Designing a nanobody against UPF0147 protein PYRAB16980

The helical site considered here, on UPF0147 protein PYRAB16980, posed a problem of mixed chemistry: hydrocarbon side chains lay right beside glutamates and glutamines. Covering hydrocarbon is generally favorable, but covering a charged or polar group strips away its water, at a cost unless a new partner is supplied.

Target sequence: MSDVEERINQIIQVLREQVVQDTAVPRNIRRAAEQAIEALMNKEKEPAVRAADAIAILEEISEDPNMPLHTRTIIWEVLGALEQIK

Starting nanobody: QLQLQESGPGLVKPSETLSLTCTVSGGSVSSSVYYWGWIRQPPGKGLEWIGHIIVGKGPSYNPSLENRVTISVDTSKNQFSLKLSSVTAADTAVYYCARGLVLNIENGYFNVRGQGTLVTVSS

Predicted structure:
């Protein structure tokens, strides 16, 4: 597995464990995380394109006032990691 | 909210083993997206990374200490621990347990840290 694919898999694991599976997180935010995961799993596209698609999805909900503080921190860390994928 | 608390003897005799436990509350030590680590600060010096562990992948240690250090996890008690063998006065320091997100493991960043516990190595 390439270093880039390993990095993408780590991001997917964080989104799945810390957002999608956390029922205290509002449904629209969990759904956005699922969509971001789907974008990251689309191996028909270049890694940088997969990351850009995931960024766009997550930025749509990044300012949601109903997002728990812990979740907001996770989303910011994920966005930062995605921006490093070129 | 997540809290980390160090516990263990504050005084250890030279040549013996320093043993500390970190109790995790408000979260699970079993998470695969976090790494759990130990850092220390000798008097008048900067922070030194000792090592960390990812549950399921195992530990990583500072090469200068790796022959004397063991980090382990007890998931049933929601704790992780440090053992440092054959201590000398140079091992006197404030010891902190800490947590970091695996996305930041290459940078060595910890996003939560305990309050620290002083361990003195003295006769």
């Amino acid at each position: 597995m390439s270093d880039v694919e390993e990095r993408i898999n780590q991001i997917i694991q964080v989104l799945r464990e810390q957002v999608v599976q956390d029922t205290a997180v509002p449904r629209n935010i969990r759904r956005a995380a699922e969509q971001a995961i789907e974008a990251l799993m689309n191996k028909e596209k270049e890694p940088a394109v997969r990351a850009a698609d995931a960024i766009a999805i997550l930025e749509e909900i990044s300012e949601d006032p109903n997002m728990p503080l812990h979740t907001r921190t996770i989303i910011w860390e994920v966005l930062g990691a995605l921006e490093q994928i070129k | 909210q997540l809290q980390l608390q160090e516990s263990g003897p504050g005084l250890v005799k030279p040549s013996e083993t320093l043993s500390l436990t970190c109790t995790v509350s408000g979260g699970s030590v079993s998470s695969s997206v976090y790494y759990w680590g130990w850092i220390r600060q000798p008097p008048g010096k900067g922070l030194e990374w000792i090592g960390h562990i990812i549950v399921g992948k195992g530990p990583s240690y500072n090469p200068s200490l790796e022959n004397r250090v063991t980090i382990s996890v007890d998931t049933s008690k929601n704790q992780f621990s440090l053992k440092l063998s054959s201590v000398t006065a140079a091992d006197t320091a404030v010891y902190y347990c800490a947590r970091g997100l695996v996305l930041n493991i290459e940078n060595g960043y910890f996003n939560v840290r305990g309050q620290g516990t002083l361990v003195t190595v003295s006769s």

Numbering runs sequentially along each chain and follows no antibody scheme. All structures and outcomes below came from a predictive model, and none was measured in a lab.

The starting nanobody used two loops. In CDR1, Ser31 hydrogen-bonded to target Glu17, Val33 lay against target Gln13, Val14, Glu17 and Gln18, and Tyr34 rested on that same Gln18. In CDR3, Leu101 covered target Ile74 and Glu77, Leu103 sat in a largely hydrophobic patch, and Asn104 hydrogen-bonded to target Glu77. A script chose the nanobody substitutions and made each variant from the running best, initially this starting design.

Variant 1. S32L, L101Y and N104Y together ranked lower than the starting design. The substitutions removed the Asn104 amide that bonded to target Glu77, put a ring where Leu101 had met target Ile74 and Glu77, and enlarged Ser32 beside target Gln13 and Glu17. The model could not place this variant reliably. Crowding was a plausible cause, but no single substitution could be blamed.

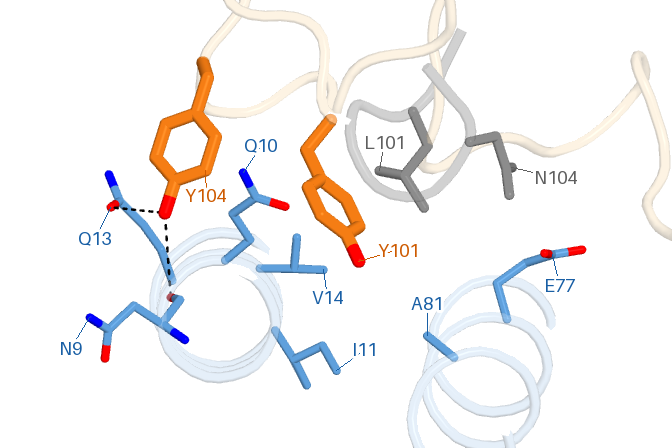
L101Y and N104Y with target Gln10, Val14 and Glu77; in the close-ups, old side chains are gray, new ones orange and target residues blue. Here and below, any dashes link polar atoms that lie close in one sampled model; a bond that most other predictions lack is treated as absent in the text.

Variant 2. S31R, V102L and L103F were disfavored by the calculation relative to the start. Leu103 had nestled among target Gln10, Ile11, Val14, Val78 and Ala81, its backbone bonded to target Arg7, which Val102 only grazed. A rigid phenyl ring may have fitted that patch poorly, and the Ser31 hydroxyl was gone too. No dependable structure emerged to test either explanation.

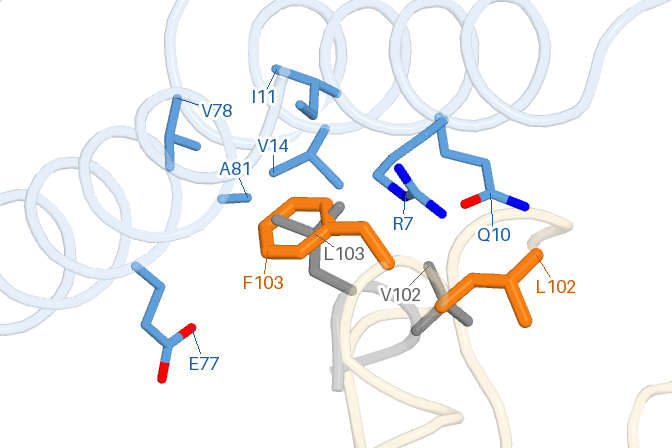
L103F and V102L, shown with target Arg7, Ile11, Val14, Val78 and Ala81.

Variant 3. S31R, S32G and N104Q made the nanobody less likely to bind, by the model. Ser31 and Asn104 had bonded to target Glu17 and Glu77 respectively. Arginine and glutamine can also donate hydrogen bonds, but their longer reach may have been unsuitable, and glycine may have loosened CDR1. The new contacts remained uncertain.

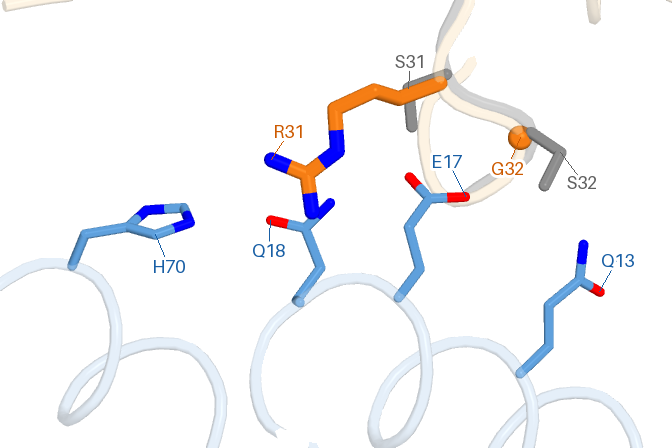
S31R and S32G overlaid on the earlier design's pose, with target Gln13, Glu17 and Gln18.

Variant 4. L101K ranked below the starting design, which remained the running best. Leu101 had lain against target Ile74 and Glu77. Lysine could in principle pair with that glutamate, but the model found no convincing arrangement for the complex. The result suggested that covering the hydrophobic isoleucine mattered more here than offering an opposite charge.

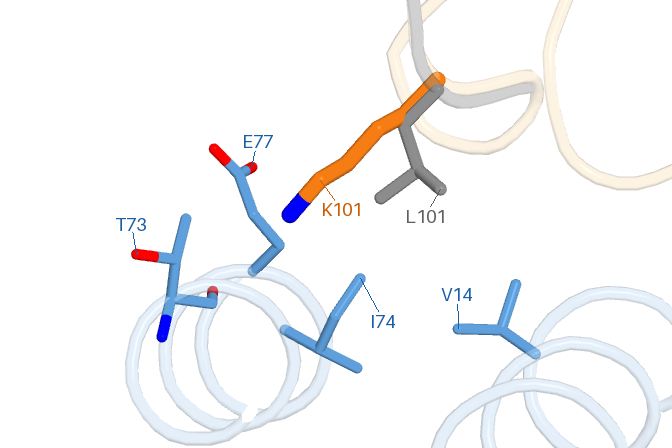
L101K superimposed on the earlier design's pose, with target Val14, Ile74 and Glu77.

Variant 5. V102I ranked far higher and became the running best. In CDR3, Val102 had only brushed target Arg7, whereas isoleucine, one carbon larger, also reached target Gln10, Gln13 and Val14. All these contacts were light and hardly explained so large a gain. Isoleucine may have filled a small gap or steadied the loop while keeping valine's branching near the backbone.

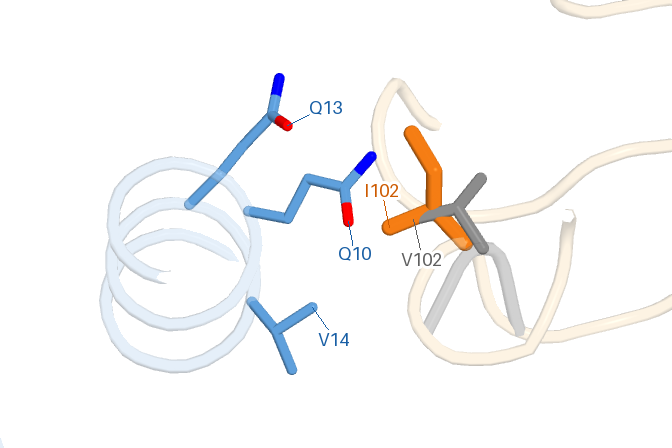
V102I with target Gln10, Gln13 and Val14.

Variant 6. V33I and I102P were strongly disfavored against the new running best. Proline replaced the isoleucine just gained, and because it restricts the backbone and lacks an amide hydrogen, it may have reshaped CDR3. The other substitution added bulk where Val33 already met target Gln13, Val14, Glu17 and Gln18. The predicted complex was too uncertain to show either effect.

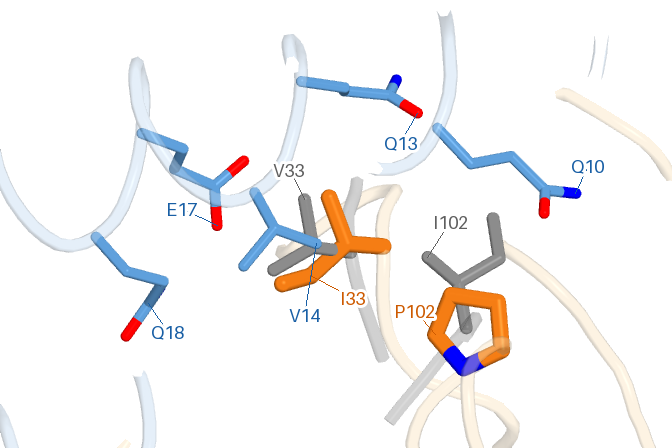
V33I and I102P laid over the earlier design's pose, with target Gln10, Val14, Glu17 and Gln18.

Variant 7. With L101E and N104K, the nanobody ranked far lower. In the running best, Leu101 covered target Val14, Ile74 and Glu77, while Asn104 only skimmed that glutamate. An acid at position 101 would face both hydrocarbon and a like charge, a probable penalty, although the variant had no reliable placement and the lysine's share was unknown.

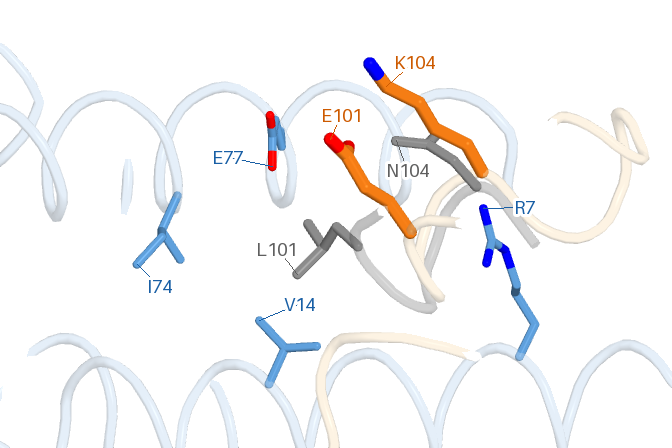
L101E and N104K, drawn with target Arg7, Val14, Ile74 and Glu77.

Variant 8. S32G, V33L and L101F left the design much less likely to bind, by the model. By this stage Ser32 hydrogen-bonded to target Glu17 through both backbone and side chain, and glycine removed its hydroxyl. Leucine and phenylalanine kept their positions hydrophobic but may have been too large around target Val14. The model settled on no clear binding geometry.

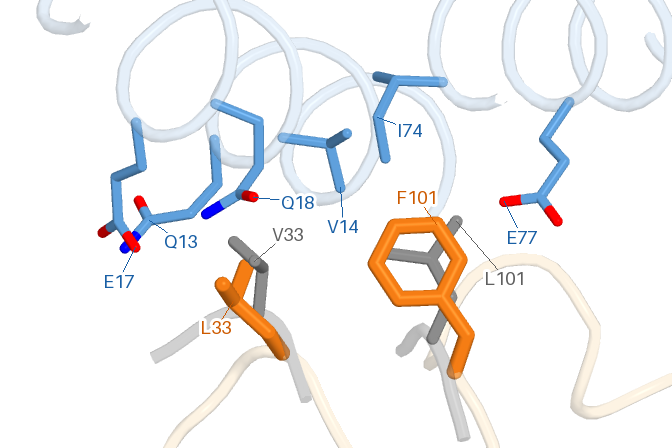
V33L and L101F with target Val14, Gln18, Ile74 and Glu77.

Variant 9. S32R, I102T and E106K ranked far below the running best. The variant gave up the Ser32 hydroxyl that bonded to target Glu17, made position 102 smaller and more polar, and reversed the charge of Glu106, which had no lasting contact with the target. Either of the first two changes could explain the drop, but the new contacts could not be established.

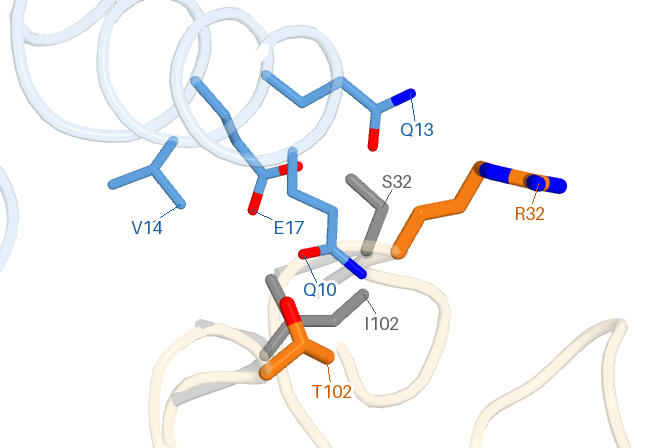
S32R and I102T, shown with target Gln10, Gln13, Val14 and Glu17.

Variant 10. V33Y, Y34N and L103Y were heavily disfavored by the calculation. Val33 and Leu103 had both touched target Val14, and Tyr34 had leaned on target Gln18. The new rings may have overfilled their sites while asparagine offered less surface to the glutamine. Without a trustworthy structure, this remained an inference.

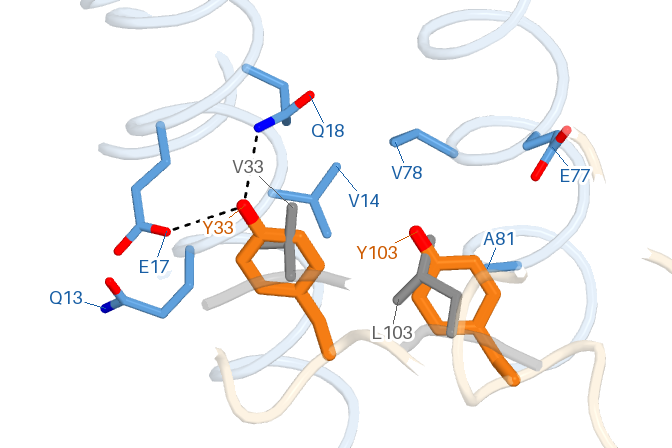
L103Y and V33Y with target Val14, Gln18, Val78 and Ala81.

Variant 11. S31Y ranked lower than the running best. Serine's hydrogen bond to target Glu17 gave way to glancing contacts between tyrosine and target Glu17 and Gln18. Tyrosine also carries a hydroxyl, but much farther from the backbone, where it apparently could not make the same bond.

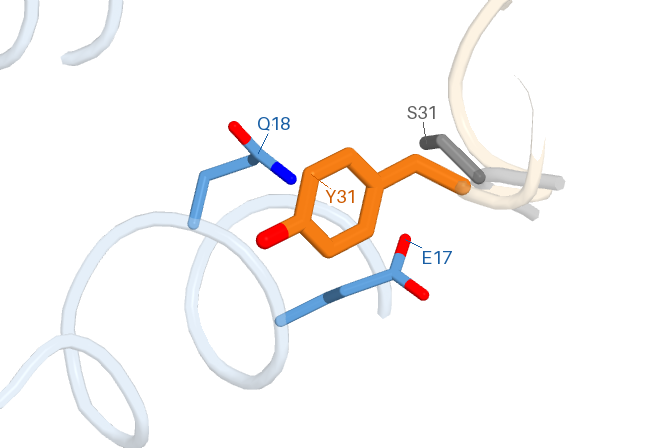
S31Y with target Glu17 and Gln18.

Variant 12. V33Y and L101Y made binding far less likely, by the model. Both replaced aliphatic side chains that lay against target Val14, one in CDR1 and one in CDR3. The variant could not be positioned with confidence. As in earlier combinations, aromatic bulk seemed a poor match, though neither tyrosine was tested alone.

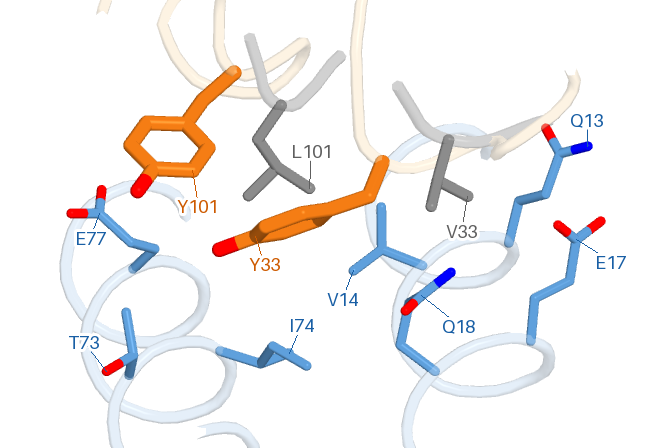
V33Y and L101Y, drawn with target Val14, Glu17, Ile74 and Glu77.

Variant 13. S31G ranked far lower. Removing this small side chain took away the hydroxyl that bonded to target Glu17 and left the complex poorly defined. Tyrosine had lost the same bond at less cost, so glycine may have carried a further penalty by making CDR1 more flexible or leaving no side chain to touch the target.

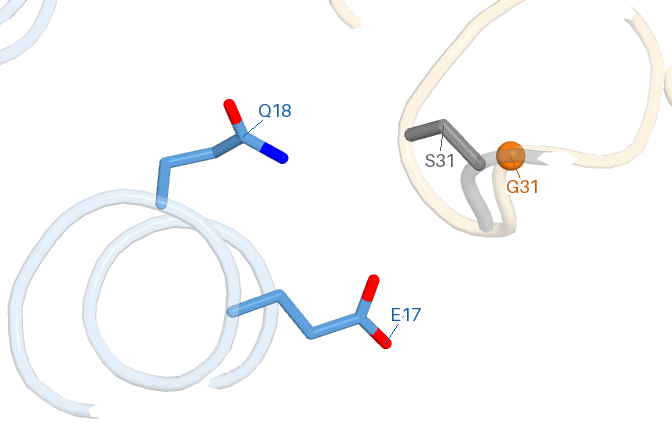
S31G, shown with target Glu17 and Gln18.

Variant 14. Y109N ranked about level with the running best and was not kept. Neither tyrosine nor asparagine at this CDR3 position made a persistent contact with the target, which suggested that the ring had contributed little to the interface.

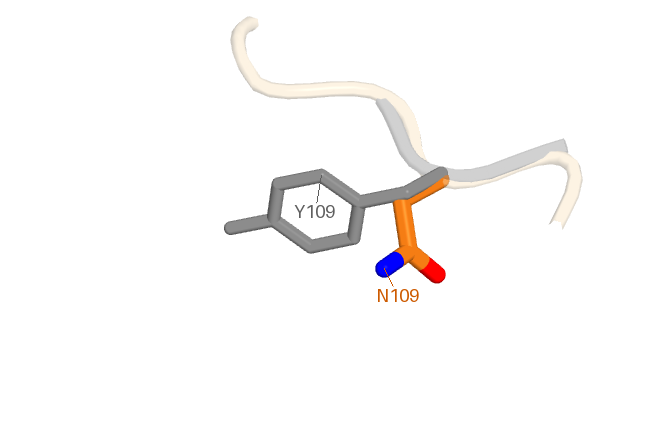
Y109N, with no target residue near enough to be drawn.

Variant 15. V33A, Y109R and N111D were favored by the calculation, and all three entered the running best. Arg109 formed a salt bridge with target Glu77, which neither tyrosine nor asparagine had engaged from this position. Ala33 kept contact with target Val14 and Gln18 but let go of target Gln13 and Glu17. Position 111 had no stable target contact before or after. The salt bridge was an appealing explanation, but its effect was not isolated.

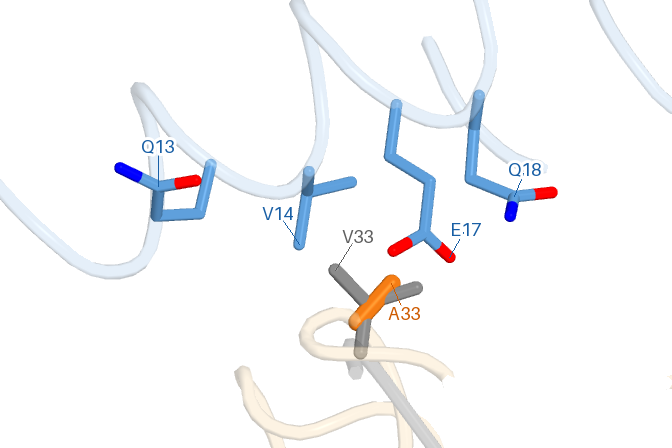
V33A with target Gln13, Val14, Glu17 and Gln18.

Variant 16. L103V and I105V ranked higher and were both carried forward. Val103 stayed against target Gln10, Ile11 and Ala81, but lost leucine's contacts with target Val14, Glu77 and Val78 and the backbone bond to target Arg7. Val105 newly grazed target Gln10, and Ala33 came to rest on target Glu17. The losses made the gain hard to explain from contacts alone; perhaps smaller side chains let the loops settle more comfortably.

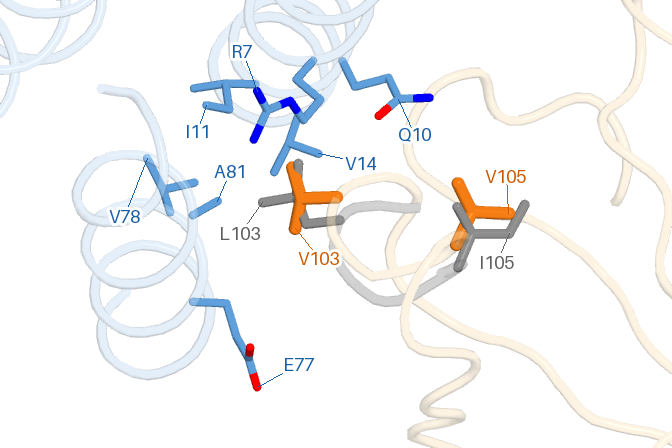
L103V and I105V with target Arg7, Gln10, Ile11, Val14 and Ala81.

Variant 17. S32D was strongly disfavored relative to that design. Serine's backbone and side-chain hydrogen bonds to target Glu17 disappeared, and aspartate lay against target Gln13 instead. A charged aspartate side chain cannot donate a hydrogen bond and would repel the glutamate, which probably accounted for the fall.

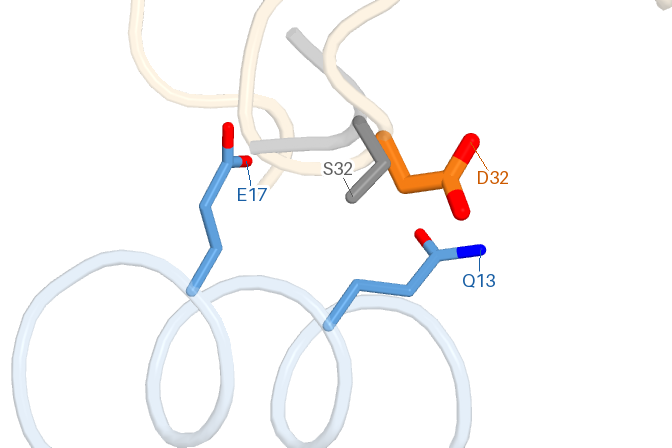
S32D, drawn with target Gln13 and Glu17.

Variant 18. V105S left the ranking essentially unchanged, and valine was retained. Both side chains made only light contact with target Gln10, so this position seemed indifferent to the change in polarity. Ser32 gained a backbone hydrogen bond to target Gln13, without evident benefit.

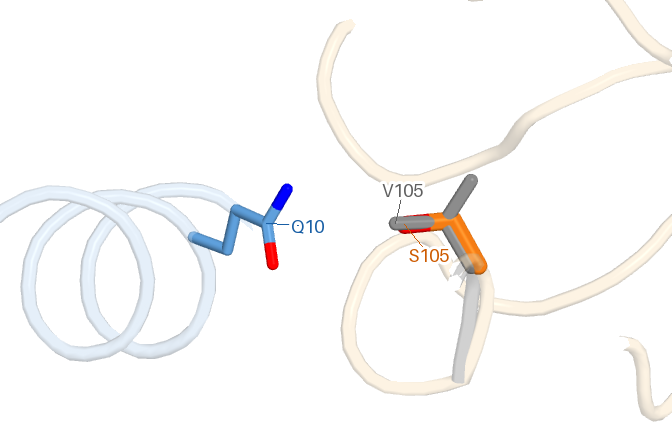
V105S with target Gln10.

The best design overall was variant 16, which carried V33A, V102I, L103V, I105V, Y109R and N111D. It ranked far higher than the start, and its interface was predicted with confidence.

Final sequence: QLQLQESGPGLVKPSETLSLTCTVSGGSVSSSAYYWGWIRQPPGKGLEWIGHIIVGKGPSYNPSLENRVTISVDTSKNQFSLKLSSVTAADTAVYYCARGLIVNVENGRFDVRGQGTLVTVSS

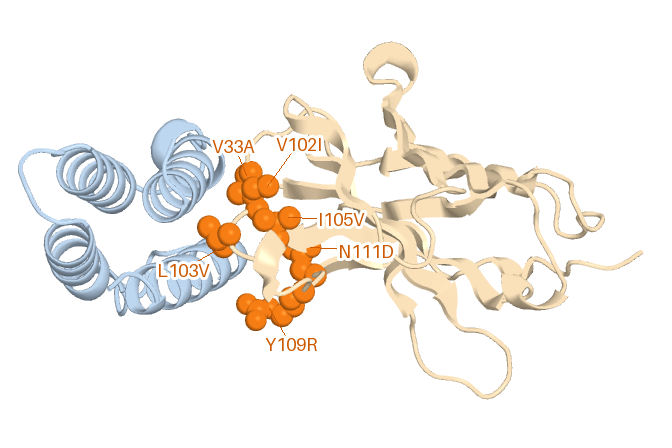
The whole final complex, with the target pale blue, the nanobody pale orange and the side chains that differ from the start as orange spheres.

What the predictions favored against this target was compact hydrophobic contact, with polar partners for the glutamates. In CDR1, that meant serines at 31 and 32 bonding to target Glu17, a preference supported by single substitutions at each position. Beside them, a small Ala33 lay against target Val14, Glu17 and Gln18, and Tyr34 both rested on and hydrogen-bonded to target Gln18.

In CDR3, the predictions favored aliphatic side chains: Leu101 over target Val14, Ile74 and Glu77, Ile102 against target Gln10, and Val103 against target Gln10, Ile11 and Ala81. Isoleucine at 102 gave the only gain traceable to one substitution. Target Glu77 was met by a hydrogen bond from Asn104 and a salt bridge from Arg109, while nanobody position 105 accepted valine or serine.

The clearest things to avoid, by the model, were glycine or tyrosine at 31, aspartate at 32 and lysine at 101. Side chains larger than valine at 33, aromatic rings at 101 or 103, and replacements of Asn104 appeared only in disfavored variants, though always alongside other substitutions, so those cautions were less certain.